Side-chain edits in a minibinder designed against a YdhG-like protein

The target is a bacterial YdhG-like domain-containing protein: MPASTVTEYLAALSAERRDALNEVRRGINRALPPGYQEGIQFGMISWFVPLDTYPAGYGGNPKQPLTLISLASQKSYMALHMICFYGQPGLLEWFKAQYAKSGKKLDMGKGCLRFKTLPELALDVVESTVARLPVSEYIAGYQAMRDAMGKGKAKPAAKTRTPAKKTPARQKVSRVTSK

The starting binder, which serves as the first template, is: ESFEEFLEQVYDFVVTEMRFYYALYSEEEDEDELEADLKELAEFFEDRIGELGGDEEAEEKFKKALNKAIKDIFRQ

This is the structural model for those sequences.
């Protein structure tokens, strides 16, 4: 069974992993705007918007608070799962640019930033990222994304490609977007 | 709560994220790239669950359910 508290989660780790995760936690807790809460979601250390503040919850589930970011120790690596990028236009691109400036190698899948040792992580970039997301702005962006998806018109229209709706090449997309 | 209930909560979370991802990026990535991205997302949580050392049969059902969810996202 997964740990139910951050203390329990950390107690199950090796001393090396516990120390690394605690340094990440200190950085995030120091940088976070007010109103987020730290706890356990889905077997991971998580920072989230309390249900008292945003009762709709993650994915419309009133039993799951809206997650901002999660931290886990996996067998071969540690990871930050960066939910915060959803509903926040331009944030991922900004993050990648800042990470490149750090000189550290970005090992990131879709939303999942991996590191094997604390020095491999540009923690200051993670801190700067969460610092940019006051609770009200995070909720607003998330809600706007949810509302647009609920109407079936969530995606911005591809540049000049019309919806011919099955668009062939759909004017082949992968290369360009305007702004 | 039981391990199965925990897995259901994780499943719902992951599939919700997959649908957000699909809605945001389906016009920017081709289908093969998008499918690979969703599989990578699934693998992260599958690795997480596998490391908890739970019920092996429940873990296999979880993995199979995520794979099916990915395929379902792509069906017309």
């Amino acid at each position: 069974m997964p740990a139910s508290t951050v203390t329990e989660y950390l107690a199950a780790l090796s001393a090396e992993r516990r120390d690394a995760l605690n340094e990440v936690r200190r950085g995030i807790n120091r940088a976070l705007p007010p109103g987020y809460q730290e706890g356990i979601q889905f077997g991971m250390i998580s920072w989230f918007v309390p249900l008292d503040t945003y009762p709709a919850g993650y994915g419309g589930n009133p039993k799951q608070p809206l997650t901002l970011i999660s931290l886990a120790s996996q067998k071969s690596y540690m990871a930050l799962h960066m939910i915060c990028f959803y509903g926040q236009p331009g944030l991922l691109e900004w993050f990648k640019a800042q990470y490149a400036k750090s000189g550290k190698k970005l090992d990131m899948g879709k939303g999942c930033l991996r590191f094997k040792t604390l020095p491999e992580l540009a923690l200051d970039v993670v801190e700067s990222t969460v610092a940019r997301l006051p609770v009200s702005e995070y909720i607003a962006g998330y809600q706007a994304m949810r509302d647009a998806m609920g109407k079936g018109k969530a995606k911005p229209a591809a540049k000049t490609r019309t919806p011919a709706k099955k668009t062939p090449a759909r004017q082949k997309v992968s290369r360009v977007t305007s702004k | 709560e039981s391990f199965e209930e925990f897995l259901e909560q994780v499943y719902d979370f992951v599939v919700t994220e997959m649908r957000f991802y699909y809605a945001l990026y389906s016009e920017e990535e081709d289908e093969d790239e998008l499918e690979a991205d969703l599989k990578e997302l699934a693998e992260f949580f599958e690795d997480r669950i596998g490391e908890l050392g739970g019920d092996e049969e429940a873990e296999e059902k979880f993995k199979k359910a995520l794979n099916k969810a990915i395929k379902d996202i792509f069906r017309q």

Every structure and every effect on binding described here is predicted by computation rather than measured.

Round 1 makes the edit Phe3→Met in the binder's first helix, where the ring rests against target Met1. The edit is predicted to be neutral, and the template stands. The binder shifts, but methionine keeps the contact, suggesting that a flexible hydrophobic chain serves as well as a ring.

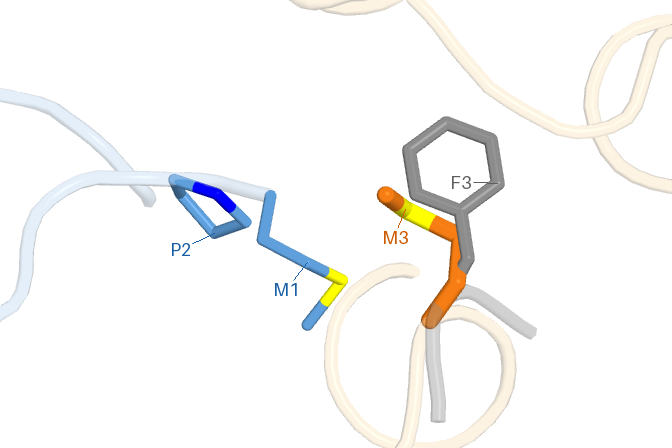
Phe3→Met near target Met1 and Pro2, with the old side chain gray, the new one orange and target residues blue. Only one of the repeated predictions is pictured each time, with dashes for its possible hydrogen bonds; some don't hold up in repeat predictions, and the text doesn't count them.

Round 2 tests Glu27→Phe at the end of the first helix, where glutamate lies against Lys155 in the target's C-terminal tail. Predicted affinity holds level, and the edit is dropped. The ring finds no lasting partner, so the Lys155 contact appears dispensable.

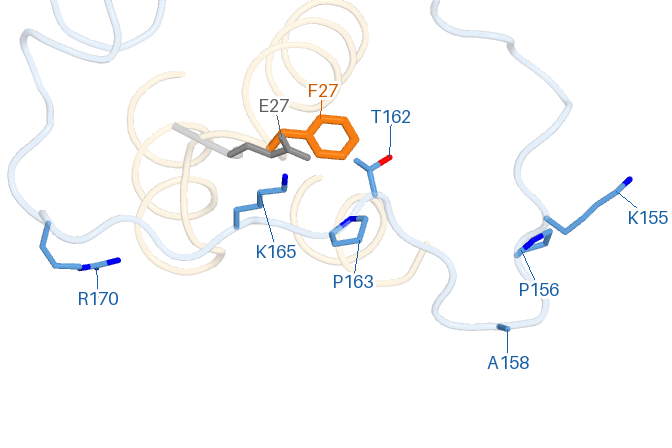
Glu27→Phe near target Lys155 and Pro156.

In round 3, Phe13→Ile replaces a first-helix ring that touches target Phe42, Tyr58 and Ile83. The variant matches the template in silico and is set aside. Isoleucine keeps Phe42 and Tyr58 and exchanges Ile83 for Gln64, so this patch seems not to require an aromatic partner.

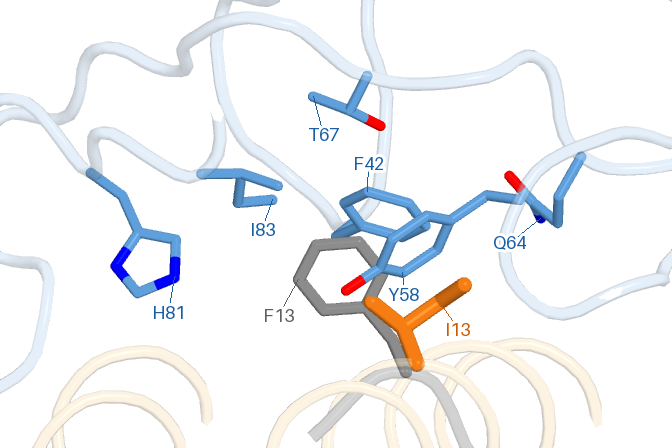
Phe13→Ile among target Phe42, Tyr58, Gln64 and Ile83.

Round 4 combines Glu27→Gln + Phe44→Trp. Besides the Lys155 neighbour, this alters a second-helix residue that lies against target Met44, Gln74, Ala79, His81 and Cys112. The pair is predicted to be neutral and is not kept. Gln27 loses Lys155, while Trp44 retains those neighbours and hydrogen-bonds to target Tyr77, though the backbone bond to Gln74 disappears. The site apparently has room for a larger ring.

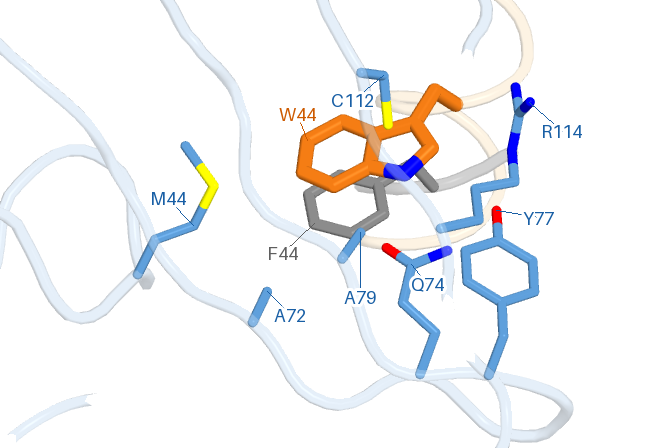
Phe44→Trp among target Met44, Gln74, Tyr77, Ala79 and Cys112.

Round 5 introduces Asp37→Pro in the second helix, where aspartate forms a salt bridge with target Lys110. Predicted affinity falls, and the edit is rejected. Proline only grazes Lys110, and the bridge from binder Glu29 to that lysine also breaks. Lost charge pairing may contribute, as may helix strain, since proline has no backbone amide hydrogen to donate.

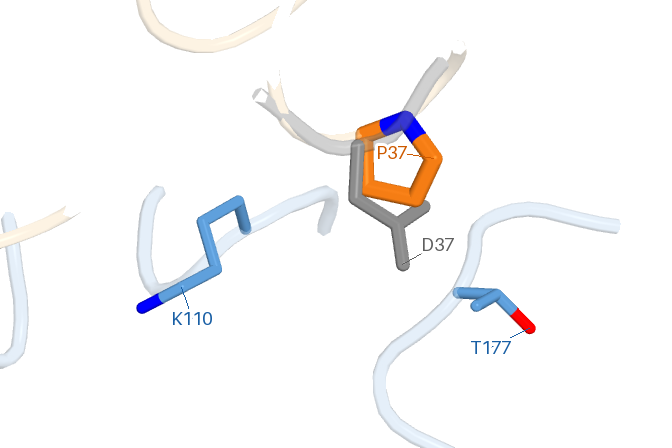
Asp37→Pro near target Lys110 and Thr177.

Round 6 pairs Phe13→Val + Phe45→Tyr. The first ring touches target Phe42, Tyr58 and Ile83, and the second, in the second helix, touches Met44 and His81. Predicted affinity is essentially unchanged, as is the template. Val13 gives up Ile83, and Tyr45 leaves Met44 but hydrogen-bonds to His81. Binder Glu40 takes over Glu29's bridge to Lys110, and these gains and losses may cancel.

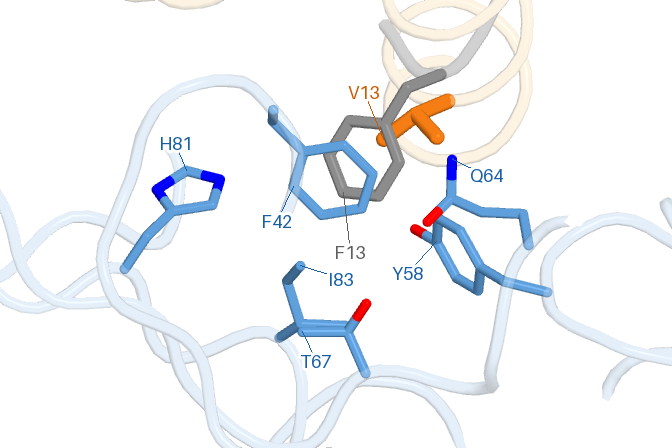
Phe13→Val near target Phe42, Tyr58 and Ile83.

Round 7 returns to the neighbour of target Lys155 with Glu27→Tyr. The variant performs like the template in silico and is dropped. Tyrosine makes no persistent contact, again suggesting that this side chain matters little.

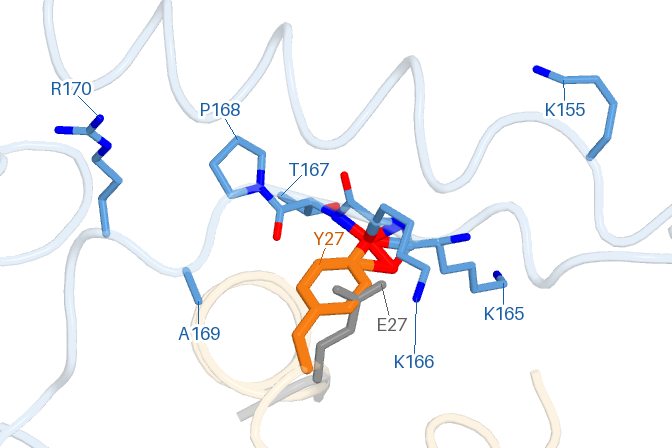
Glu27→Tyr near target Lys155, Lys165 and Lys166.

Round 8 replaces the same glutamate, beside target Lys155, through Glu27→Pro. This edit is predicted to be deleterious and is discarded. Proline loses Lys155, but so did phenylalanine, glutamine and tyrosine without penalty. A disturbed helix end is the likelier cause, and farther along that helix binder Glu17 exchanges its hydrogen bond to target His81 for one to Tyr58.

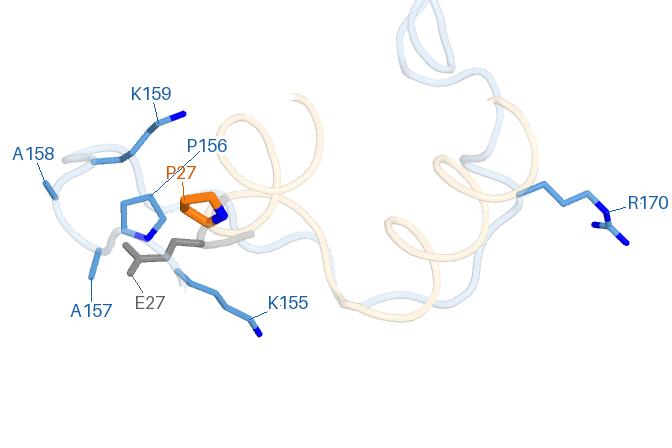
Glu27→Pro near target Lys155, Pro156 and Ala157.

Round 9 makes Arg48→Asn in the second helix. Arginine lies against target Ala72 and hydrogen-bonds to Gln74 and the Gly43 backbone. The variant outperforms the template in silico and takes its place. Asparagine relinquishes those partners and settles against target Met44, while binder Phe13 reaches Thr67 and Glu40 meets Lys110. The shorter, uncharged side chain may let the helices seat more comfortably.

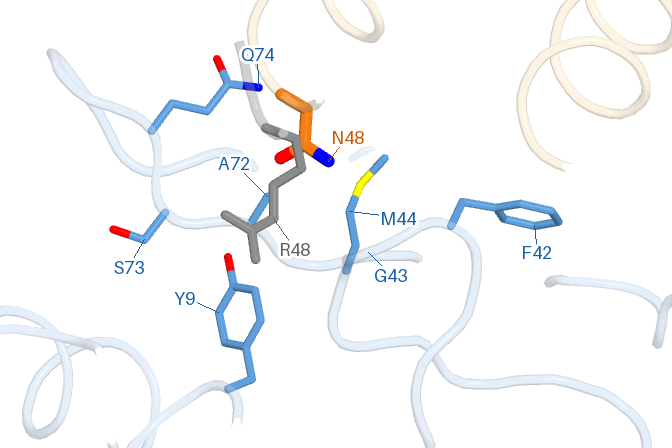
Arg48→Asn among target Phe42, Gly43, Met44, Ala72 and Gln74.

Round 10 applies Glu1→Arg + Thr16→Ser to the Asn48 template. The terminal glutamate brushes target Met1, and the first-helix threonine touches Tyr58. The predicted effect is neutral, and neither edit is kept. Both contacts persist, implying that threonine's methyl group is not essential.

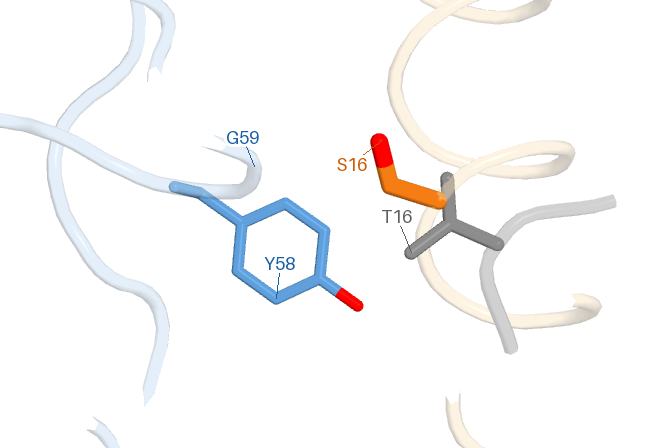
Thr16→Ser beside target Tyr58 and Gly59.

In round 11, Leu24→Met alters a first-helix residue resting on target Tyr86. Predicted affinity neither rises nor falls, so leucine stays. Methionine covers the same ring, as expected of a similarly sized hydrophobic side chain.

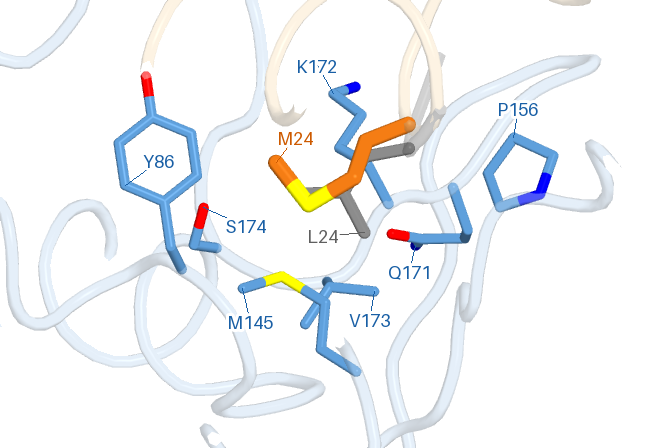
Leu24→Met near target Tyr86 and Met145.

Round 12 tries Arg19→Trp in the first helix, where arginine only skims target Met149. The variant is on a par with the template in silico and is not adopted. Tryptophan reaches Ala154 and Pro156 in the target's tail, which may be too mobile to reward added contact.

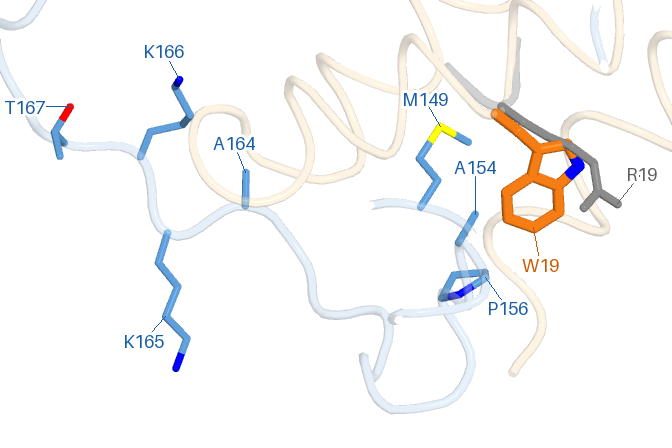
Arg19→Trp near target Met149, Ala154 and Pro156.

Round 13 joins Asp12→Lys + Ala23→Tyr, both in the first helix. Aspartate has no regular partner, and alanine touches target Met149. Predicted affinity rises, and both edits enter the template. Lys12 just reaches target Asn61, whereas Tyr23 spreads across Met145, Ala148 and Met149. Covering this hydrophobic helix face is a plausible explanation, but neither edit is tested alone. Binder Phe13 also gains Gln64 and Phe45 gains Phe42, while Asp37 loses its bridge to Lys110, which therefore seems nonessential.

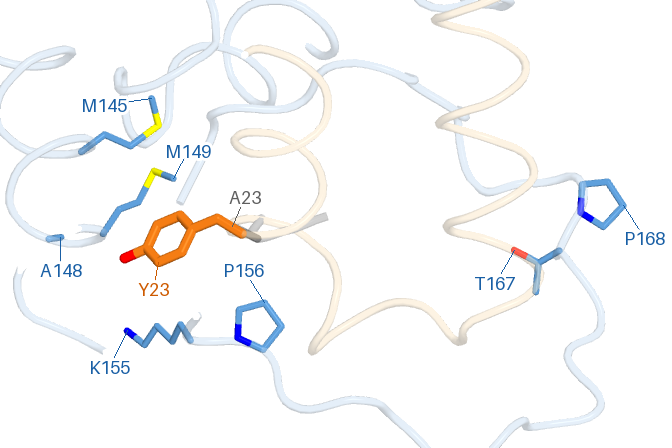
Ala23→Tyr beside target Met145, Ala148 and Met149.

Round 14 tests Lys39→Leu at a second-helix position that does not engage the target. The edit is predicted to be neutral and is left out. Leucine likewise finds no partner, which probably explains the result.

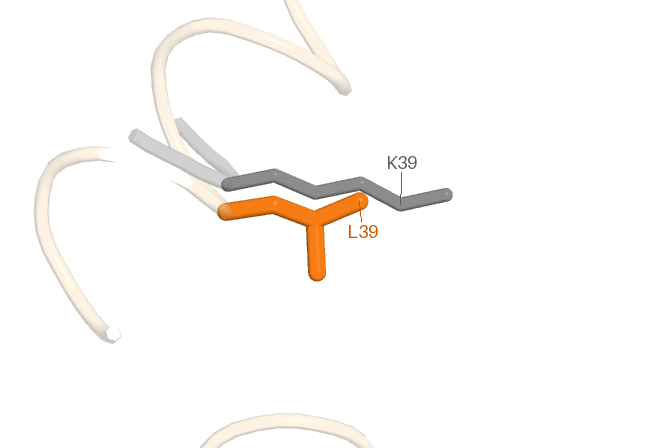
Lys39→Leu, with no target residue near enough to be drawn.

Round 15 combines Phe20→Glu + Lys68→Glu. The first-helix ring nestles among target Tyr58, Tyr86, Tyr142, Met145, Arg146 and Met149, while the third-helix lysine makes no contact. Predicted affinity stays level, and the template is retained. Glu68 remains unengaged, but Glu20 hydrogen-bonds to Tyr58 and Tyr142 and forms a salt bridge with Arg146. These polar partners may compensate for losing the ring.

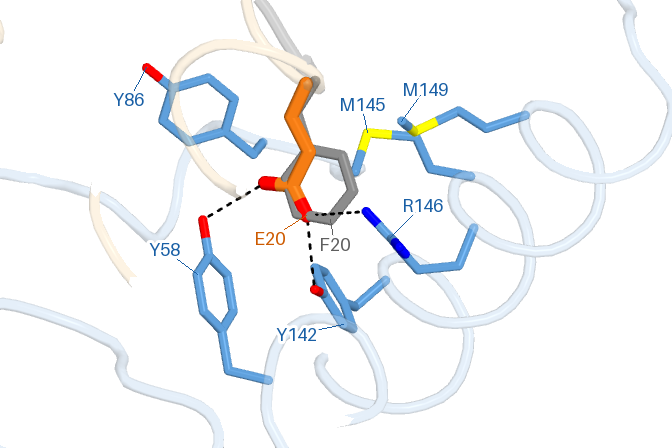
Phe20→Glu among target Tyr58, Tyr86, Tyr142, Met145, Arg146 and Met149.

Round 16 makes Gln9→Glu in the first helix, where glutamine lightly contacts the target loop bearing Asn61, Lys63 and Gln64. The variant ties with the template in silico and is dropped. Glutamate hydrogen-bonds to Asn61 and binder Asp37 regains its Lys110 bridge, but Phe13 loses Gln64 and Phe45 loses Phe42, perhaps offsetting the gains.

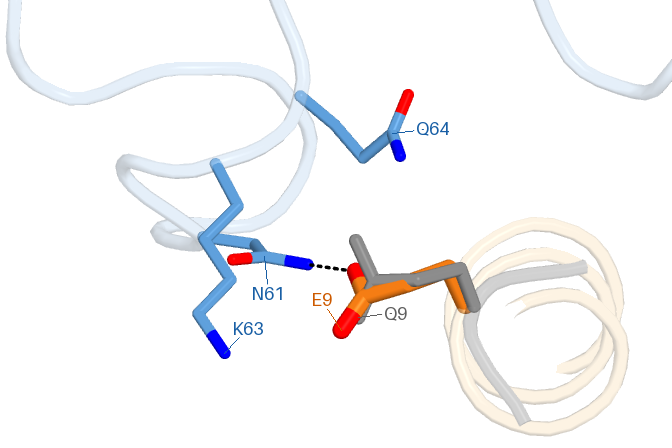
Gln9→Glu beside target Asn61, Lys63 and Gln64.

In round 17, Val10→Thr changes a first-helix residue lying against target Phe42. No change in affinity is predicted, and valine remains. Threonine keeps the contact, presumably because it shares valine's branched shape.

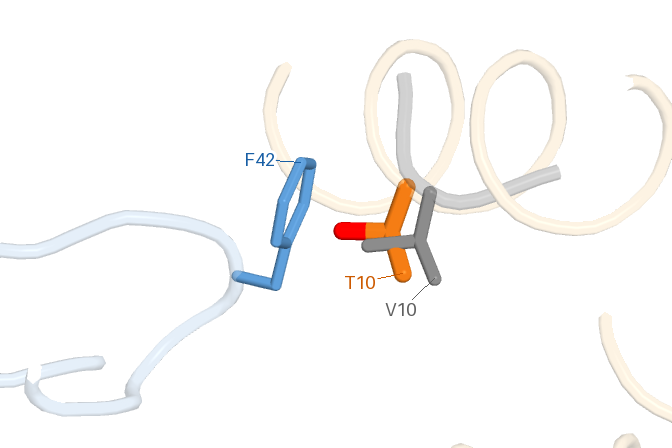
Val10→Thr beside target Phe42.

Round 18 pairs Glu8→Gln + Gln9→Glu, the former residue lacking a partner and the latter brushing target Asn61, Lys63 and Gln64. The pair is predicted to be neutral and is not carried forward. Gln8 stays free, while Glu9 bonds to Asn61 and forms a salt bridge with Lys63. Exposure to water may limit that bridge's value, and the round 16 losses at binder Phe13 and Phe45 recur.

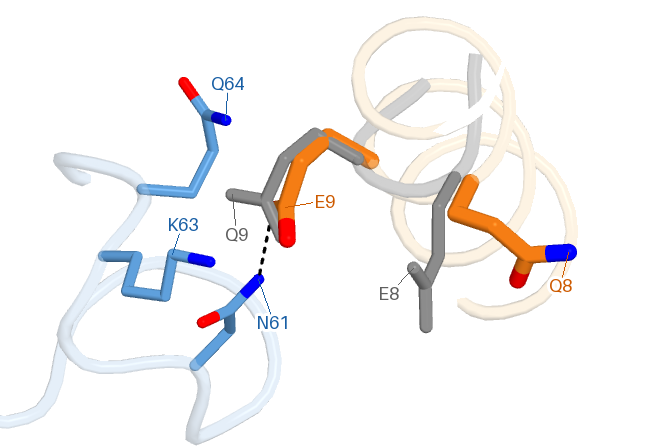
Glu8→Gln + Gln9→Glu near target Asn61, Lys63 and Gln64.

The best design is the template from round 13, carrying Asp12→Lys + Ala23→Tyr + Arg48→Asn. It far outperforms the starting binder in silico, and its interface is modelled with confidence: ESFEEFLEQVYKFVVTEMRFYYYLYSEEEDEDELEADLKELAEFFEDNIGELGGDEEAEEKFKKALNKAIKDIFRQ

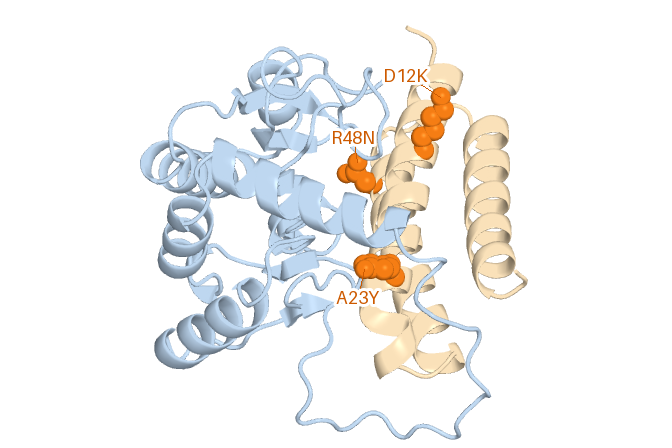
The final complex, with the target pale blue, the binder pale orange and side chains that differ from the start as orange spheres.

The predictions favor a largely hydrophobic face on the binder's first two helices. Phe6, Val10, Phe13 and Phe45 gather around target Phe42, while Phe44 lies between target Met44, Gln74, His81 and Cys112. Phe20, Tyr23 and Leu24 together cover target Tyr86, Met145 and Met149, and Glu17 hydrogen-bonds to target His81 and Tyr86. Smaller aliphatic residues are tolerated at position 13 and, in paired edits, tryptophan at 44, tyrosine at 45 and glutamate at 20.

The clearest predicted preference is for short, neutral asparagine over arginine at position 48, where it meets target Met44 and bonds to the Phe42 backbone. Tyrosine at 23 is favored in company with lysine at 12. Extra polar bonds from position 9 and added bulk at 19 or 27, near the target's tail, bring no predicted gain, and proline is disfavored at the helical positions 27 and 37.